# Mutating a nanobody against PqiC

Our target is the membrane integrity-associated transporter subunit PqiC from Lichenicoccus roseus, or possibly one domain of it: MGATRGYREQPARPVGGGVLAAWPGRGSRPQPAAAADGARTVRGRWLLLAALLAGCAPPVPRLYLIAPPAATLPAVQADTVLEVPRLRIPDYLDTRDIQVRDAGSVLSASPTGRWASRLSDQLTDALVADLQPVHPELQVTRSTLGSSRRERLLVDLDILELSRDGNAVAQARWSLERPGRPDLMMQTRLSLRGDNASDAGVLETLRALMAQLAGRIRFPAG

Our starting binder is a nanobody of 124 residues: QVQLVESGGGLVQAGGSLRLSCAASERTVSLFGMGWFRQAPGKEREFVAAISSSGGITDYADSVKGRFTISRDNNKNTISLQMNSLKPEDTAVYYCAAAYWLSRRSSQRDIDHWGQGTQVTVSS

Structure prediction before any mutation:
């Protein structure tokens, strides 16, 4: 059963929509910066073009983290480490852009927000945090350092699609590699309805998808 | 197999306060958004309040906003609903709910786990 619930990470209306009315709209054209020089060269045109561009800088986007704050995570003491390497996700999504599918086949990047690092890193950190309460007998980590008792969980998101109308679909394959045992291989489809119309809504959708995935990643005893 | 158990219901005079608690059986409840629904006799179950899995985002039905406060403690696997300035129309069975997504737009069918309910009665 797919989850169709959501709540907002931030206020209902994030600031900044890239409104063109915020651009300086004075007069017909700016004065050339080098007009007093009297030069009859291409040099004056370059200064005029530079002056036009200087007035159009957009605001700096807000950066988002998908995993919960580290201070909210429990300390873990376990002999066996579950290593979770970076998730593989579709290449076109593995950027810092917050992307949502508009009608048809168009992807739109948020003008107001970005991920603090590429999306695969953000999702991996979120999944590690969510897996820990599911597997209290393991130390779940991305780290390759430390204990000789290590198991590896490899996760591919073959599909990850968030539509502006609220639909969210992912398809995950995962395998568990344990020393001296055959690999466990599983596949699951995740779906839910979210509020994908804002940066905070997309964040909450991805958090919910990672939580759903974590809840599906179960290992048989023995 | 998350099981939810409500407590704190009872009889209170109008204008009074009650605090409901909901305890979860497993730490995996930390993956879920949590909330409260209520059902008065002869009415459908309706949304009351929700809190995100991290506790950072809350949502309330318009009828309770400003009077009710939801909170959660993931270390104790509990959520609470502080209900102040209670009115007779708040009389209902209150249900704890868990879902990966929980908001005021959630319907009864969208909930993954329900508690058994606790009765709140507000006398005039």
């Amino acid at each position: 059963m797919g989850a169709t619930r959501g709540y907002r990470e931030q206020p209902a209306r994030p600031v900044g929509g890239g409104v063109l009315a915020a651009w300086p709209g004075r007069g017909s054209r700016p004065q050339p910066a080098a007009a007093a020089d009297g030069a009859r060269t291409v040099r004056g045109r370059w200064l005029l073009l530079a002056a036009l561009l200087a007035g159009c800088a957009p605001p700096v986007p807000r950066l988002y983290l998908i995993a919960p704050p580290a201070a909210t995570l429990p300390a873990v003491q376990a002999d066996t480490v579950l290593e979770v390497p970076r998730l593989r996700i579709p290449d076109y999504l593995d950027t810092r852009d917050i992307q949502v599918r508009d009608a048809g086949s168009v992807l739109s990047a948020s003008p107001t927000g970005r991920w603090a690092s590429r999306l695969s890193d953000q999702l991996t950190d979120a999944l590690v945090a969510d897996l820990q309460p599911v597997h209290p007998e393991l130390q779940v980590t991305r780290s390759t350092l430390g204990s000789s008792r290590r198991e590896r969980l490899l996760v591919d998101l073959d599909i990850l699609e968030l539509s502006r109308d609220g639909n969210a679909v992912a398809q995950a394959r995962w395998s568990l590699e344990r020393p001296g045992r055959p690999d466990l291989m599983m596949q699951t489809r995740l779906s839910l309805r979210g509020d994908n119309a804002s940066d905070a809504g997309v964040l909450e959708t991805l958090r919910a998808l990672m939580a759903q995935l974590a809840g599906r990643i179960r290992f048989p005893a023995g | 197999q998350v099981q939810l158990v409500e407590s704190g219901g009872g009889l209170v005079q109008a204008g009074g306060s009650l605090r409901l608690s909901c305890a979860a059986s497993e730490r995996t409840v930390s993956l879920f958004g949590m909330g409260w629904f209520r059902q008065a006799p002869g009415k459908e179950r309706e949304f009351v309040a929700a809190i995100s899995s991290s506790g950072g985002i809350t949502d309330y039905a318009d009828s309770v906003k400003g009077r009710f406060t939801i909170s959660r403690d993931n270390n104790k696997n509990t959520i609470s609903l502080q209900m102040n300035s209670l009115k007779p129309e708040d009389t209902a069975v209150y249900y704890c709910a868990a879902a990966y997504w929980l908001s005021r737009r959630s319907s009864q069918r969208d909930i993954d786990h329900w508690g058994q309910g606790t009765q709140v009665t507000v006398s005039s």

We number each chain sequentially, without an antibody numbering scheme. Let's look at the site, which is largely helical. From the binder's CDR1 loop, T28 rests against target V134, and L31 against target D130 and A211. From CDR3, Y100 lies on target A211 and Q212, while W101 spans target E204, T205 and A208 and the strand and loop formed by R193, G194 and D195.

Nothing here is measured in a lab: the structures are computed, and each outcome is a model's judgment of the interface. Every variant is made from the best binder so far, which we'll call the incumbent.

## I51L/Y100L

Given I51L/Y100L, the model expects greatly diminished binding. In the starting binder, I51 of CDR2 has no lasting contact with the target, whereas Y100 covers target A211 and Q212. The variant cannot be placed reliably, so we have no new contacts to read. Leucine may be a poor substitute for a broad aromatic ring, but either mutation could be responsible.

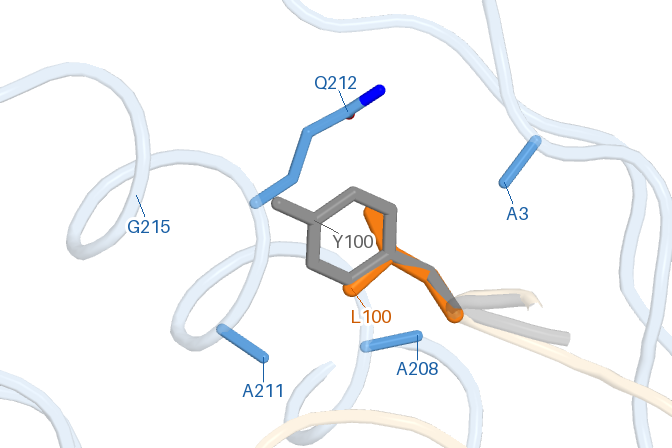
Y100L is overlaid on the incumbent's pose, with the old side chain gray, the new one orange, and target A208, A211, Q212 and G215 blue. Here and below, any dashes link polar atoms that lie close in one sampled model; the text follows the consensus of the predictions, so the two can differ.

## S52I/D112W

For S52I/D112W, predicted binding is far lower. Neither S52 in CDR2 nor D112 in CDR3 consistently touches the target beforehand, and afterward the docking is uncertain. Replacing small polar residues with bulky hydrophobic ones might disturb the loops, though the contacts offer no explanation.

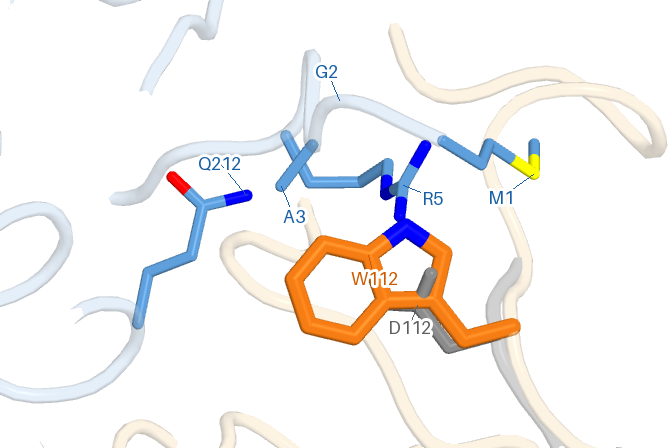
D112W is superimposed on the incumbent's pose, with target M1, G2, A3, R5 and Q212.

## S52F/W101D

In the S52F/W101D variant, modelled recognition of the target is much poorer. Binder S52 has no regular partner, but W101 stretches from target R193 across to A208, and the variant finds no convincing fit. Aspartate removes that large ring and could put a negative charge near target D195 and E204. That is a plausible cause, although we cannot separate it from S52F.

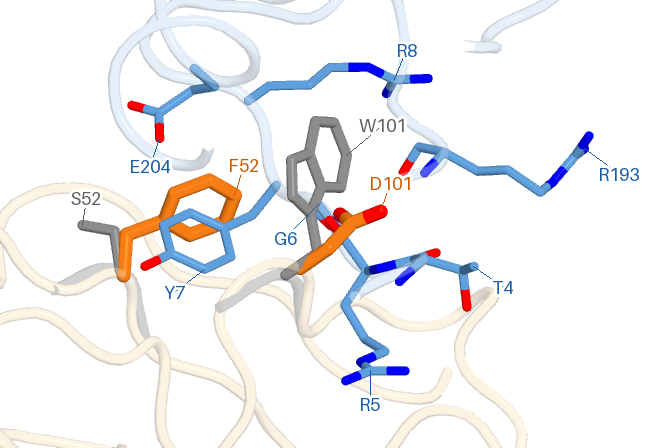
W101D and S52F are laid over the incumbent's pose, with target residues including Y7, R193 and E204.

## G33Y/Y100R

The predicted affinity conferred by G33Y/Y100R trails the incumbent's by a wide margin. G33 in CDR1 makes no persistent contact, Y100 meets target A211 and Q212, and the mutated binder has no dependable placement. Tyrosine may crowd the space around the former glycine, or charged arginine may suit the alanine surface poorly.

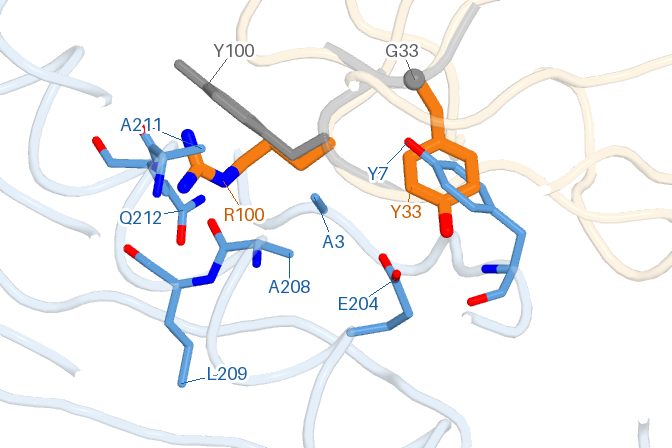
Y100R and G33Y appear on the incumbent's pose, with target E204, A208, A211 and Q212.

## L102P

Given L102P, we should expect sharply diminished binding. Binder L102 has no stable target contact to lose, yet the model can no longer settle on a complex. Notice that it sits next to W101. Proline restricts the backbone and removes an amide hydrogen, so it may bend CDR3 away from a useful shape.

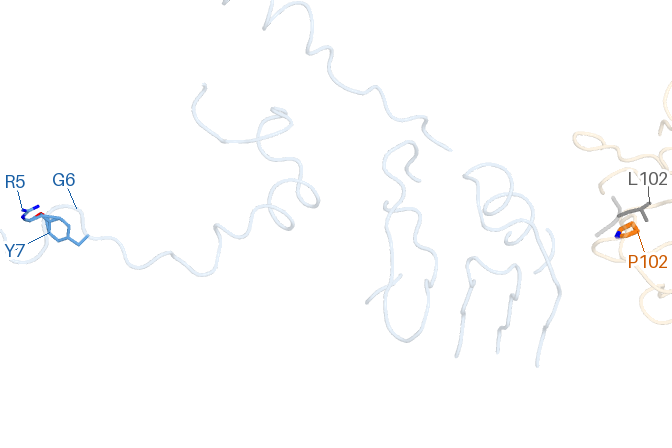
L102P is shown with target R5, G6 and Y7.

## F32S/S106K

For F32S/S106K, computed binding is much lower. Neither F32 in CDR1 nor S106 in CDR3 steadily engages the target, and the variant's position is unresolved. Perhaps the phenylalanine supports the loop carrying binder L31, but the contacts cannot tell us.

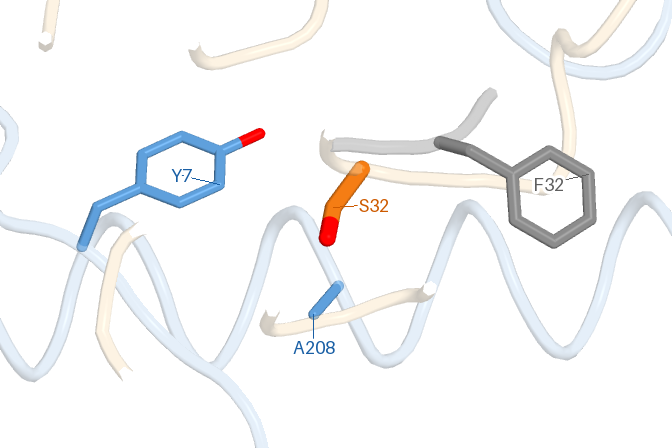
F32S is mapped onto the incumbent's pose, with target Y7 and A208.

## I111F

In the I111F variant, recognition is predicted to be far poorer. This CDR3 residue makes no sustained target contact as isoleucine, and with phenylalanine no trustworthy complex emerges. We might infer that the ring fits badly within the nanobody itself.

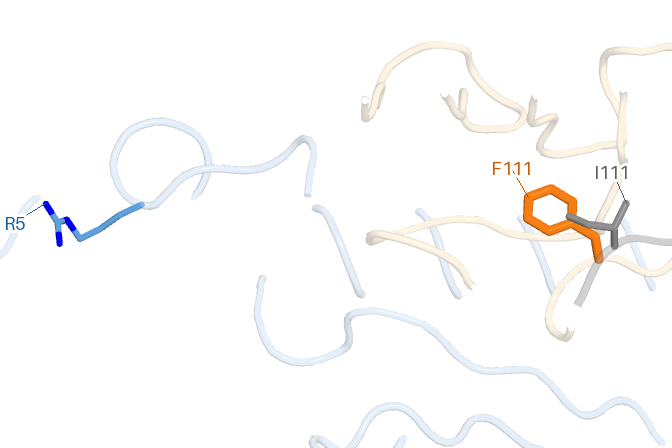
I111F is shown with target R5.

## G33R

The expected affinity with G33R falls far short of the incumbent's. We go from a binder glycine with no consistent target partner to a variant the model cannot dock with confidence. This time position 33 changes alone. Both arginine and the earlier tyrosine are large, which fits the idea that CDR1 needs space or flexibility here.

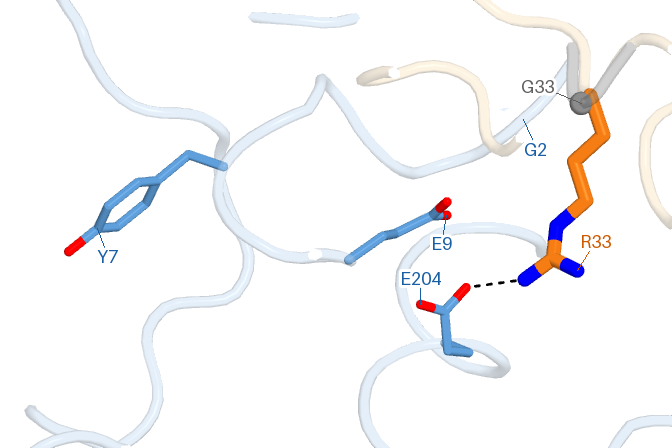
G33R is shown with target G2, Y7, E9 and E204.

## I51H/S52P

Given I51H/S52P, the model expects improved binding, and this variant replaces the starting design as incumbent. Neither CDR2 position holds a lasting target contact, before or after. Instead, the binder shifts on the target: its R27 now meets target P136, and its L31 gains target V134 and A214.

So the benefit appears indirect. A reshaped CDR2 may let the leucine settle among small hydrophobic side chains. We carry both mutations forward without knowing which matters more.

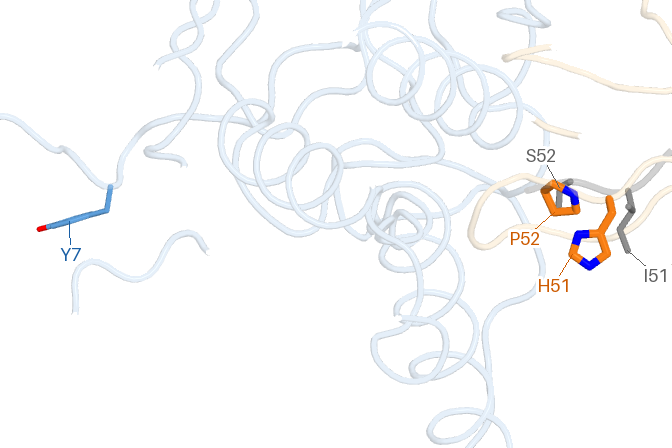
S52P and I51H are shown with target Y7.

## T28V

For T28V, predicted binding is far lower than the new incumbent's. In CDR1, T28 now only grazes target V134 and R218; valine does the same and also brushes G215. These faint contacts don't explain so large a drop. Valine is nearly the same size but has a methyl in place of the hydroxyl, so polarity may matter here.

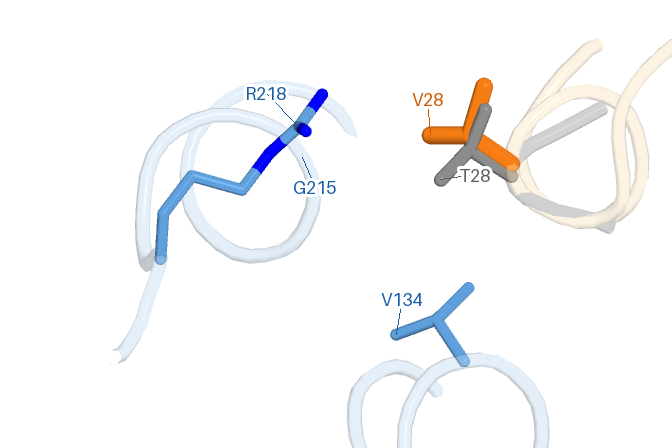
T28V is shown with target V134, G215 and R218.

## F32Y/P52S

In the F32Y/P52S variant, modelled recognition is much poorer. Binder position 32 has no regular target contact with either ring, while the restored S52 skims target E204. Binder I57 gains target E204 and binder W101 gains target L192, but L31 in CDR1 loses target V134 and A214.

Those are the very contacts L31 acquired with I51H/S52P, suggesting that they outweigh the new ones. Proline may help maintain them, though the accompanying F32Y prevents a firm conclusion.

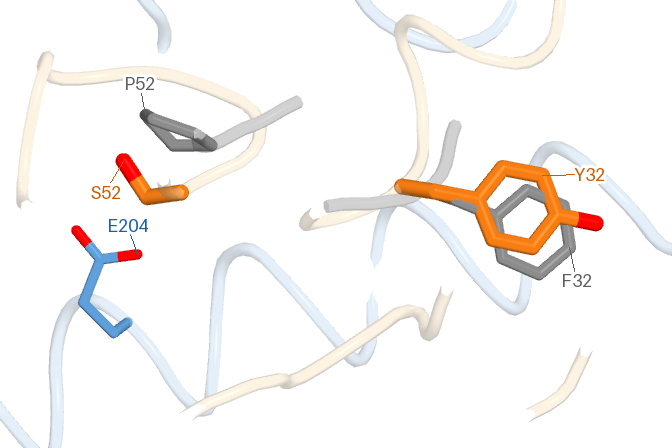
P52S and F32Y are shown with target E204.

## S30I

The predicted affinity conferred by S30I exceeds the incumbent's. Serine at this CDR1 position makes only glancing contact with target P133 and V134, whereas isoleucine sits against P133. A proline ring offers a nonpolar surface, which a branched hydrocarbon probably covers better than a small hydroxyl-bearing side chain can. S30I joins I51H/S52P in the incumbent.

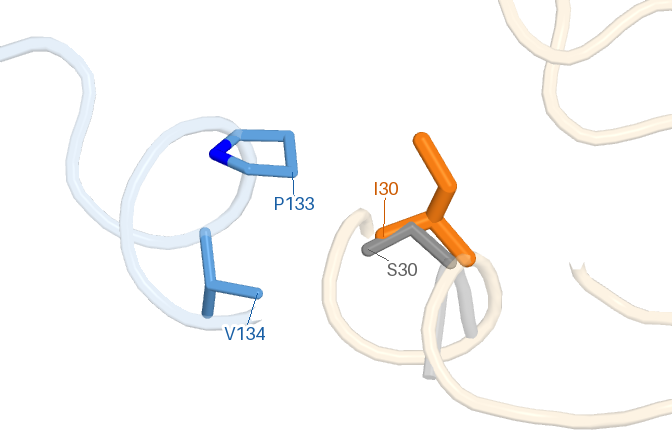
S30I is shown with target P133 and V134.

## G55R

Given G55R, the model expects diminished binding. In CDR2, G55 forms a backbone hydrogen bond to target R207. Arginine keeps that bond, lies against target P68 and R207, and adds a salt bridge to target D130. Meanwhile, binder S54 loses its contact with P68.

Why might a new salt bridge fail to pay off? Arginine may displace its neighbor, strain a turn suited to glycine, or bring positive charge too near target R207. We keep the glycine.

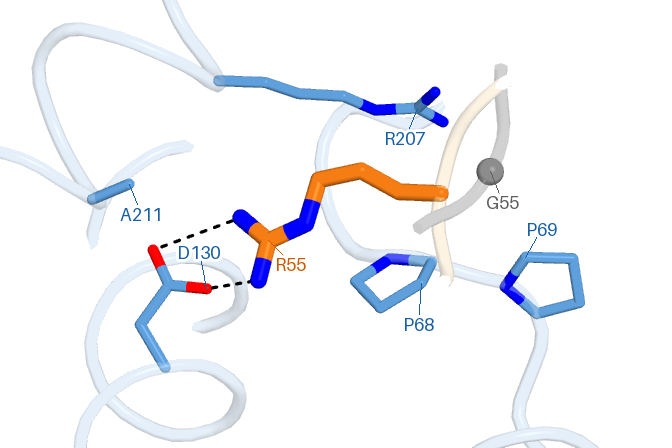
G55R is shown with target P68, P69, D130, R207 and A211.

## L31D/Y100R

For L31D/Y100R, computed binding is far lower. In the incumbent, L31 nestles against target D130, V134, A211 and A214, and Y100 against target A211 and Q212. With both replaced, there is no credible placement. Burying charges on this largely nonpolar patch is probably costly, and aspartate could also repel target D130, but we cannot divide the blame.

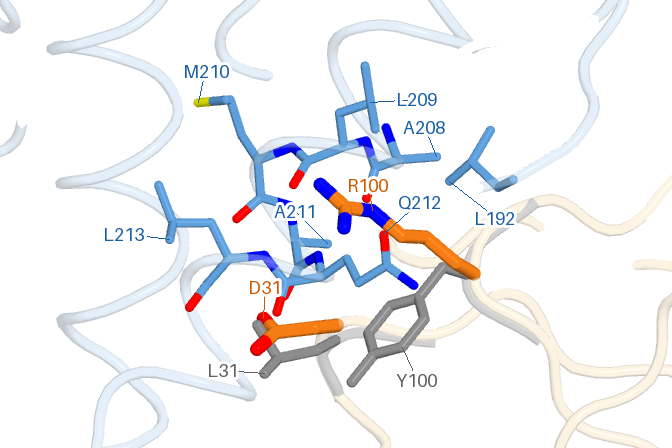
Y100R and L31D are overlaid on the incumbent's pose, with target residues including L192, A208, A211 and Q212.

## S30I/I51H/S52P and the target's preferences

Our best design overall carries S30I/I51H/S52P: QVQLVESGGGLVQAGGSLRLSCAASERTVILFGMGWFRQAPGKEREFVAAHPSSGGITDYADSVKGRFTISRDNNKNTISLQMNSLKPEDTAVYYCAAAYWLSRRSSQRDIDHWGQGTQVTVSS

It is predicted to bind far better than the start, although confidence in its interface is only moderate.

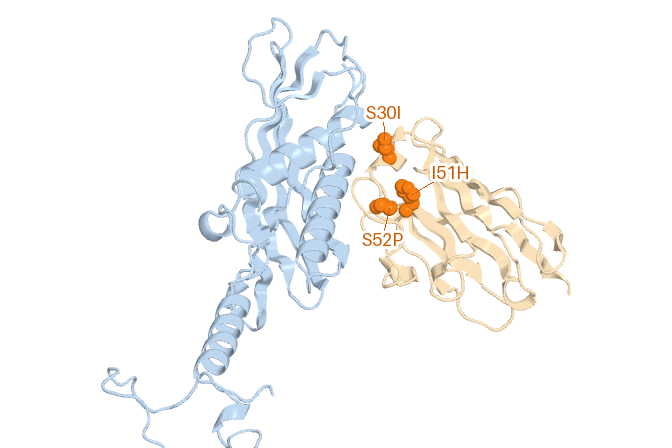
The final complex shows the target in pale blue and the binder in pale orange, with the S30I, I51H and S52P side chains as orange spheres.

So what does this target want? In the binder's CDR1, the predictions favor hydrophobic side chains: I30 on target P133, and L31 among target D130, V134, A211 and A214. Binder R27 adds a hydrogen bond to the backbone of target P133. In CDR3, they favor keeping broad aromatics, with Y100 on target A211 and Q212, and W101 across target R193, G194, D195 and E204. Remember, though, that binder L31, Y100 and W101 are only ever mutated alongside another residue.

In CDR2, the predictions favor H51 and P52 together, apparently to set the pose. Small residues make that loop's contacts, with S54 against target P68 and the G55 backbone bonded to target R207.

The predictions argue against putting charges in place of the binder's main hydrophobic contacts, and against arginine at 55 despite its salt bridge. They also disfavor valine at 28, a large side chain at 33, proline at 102 and phenylalanine at 111, even though these binder positions touch the target little or not at all.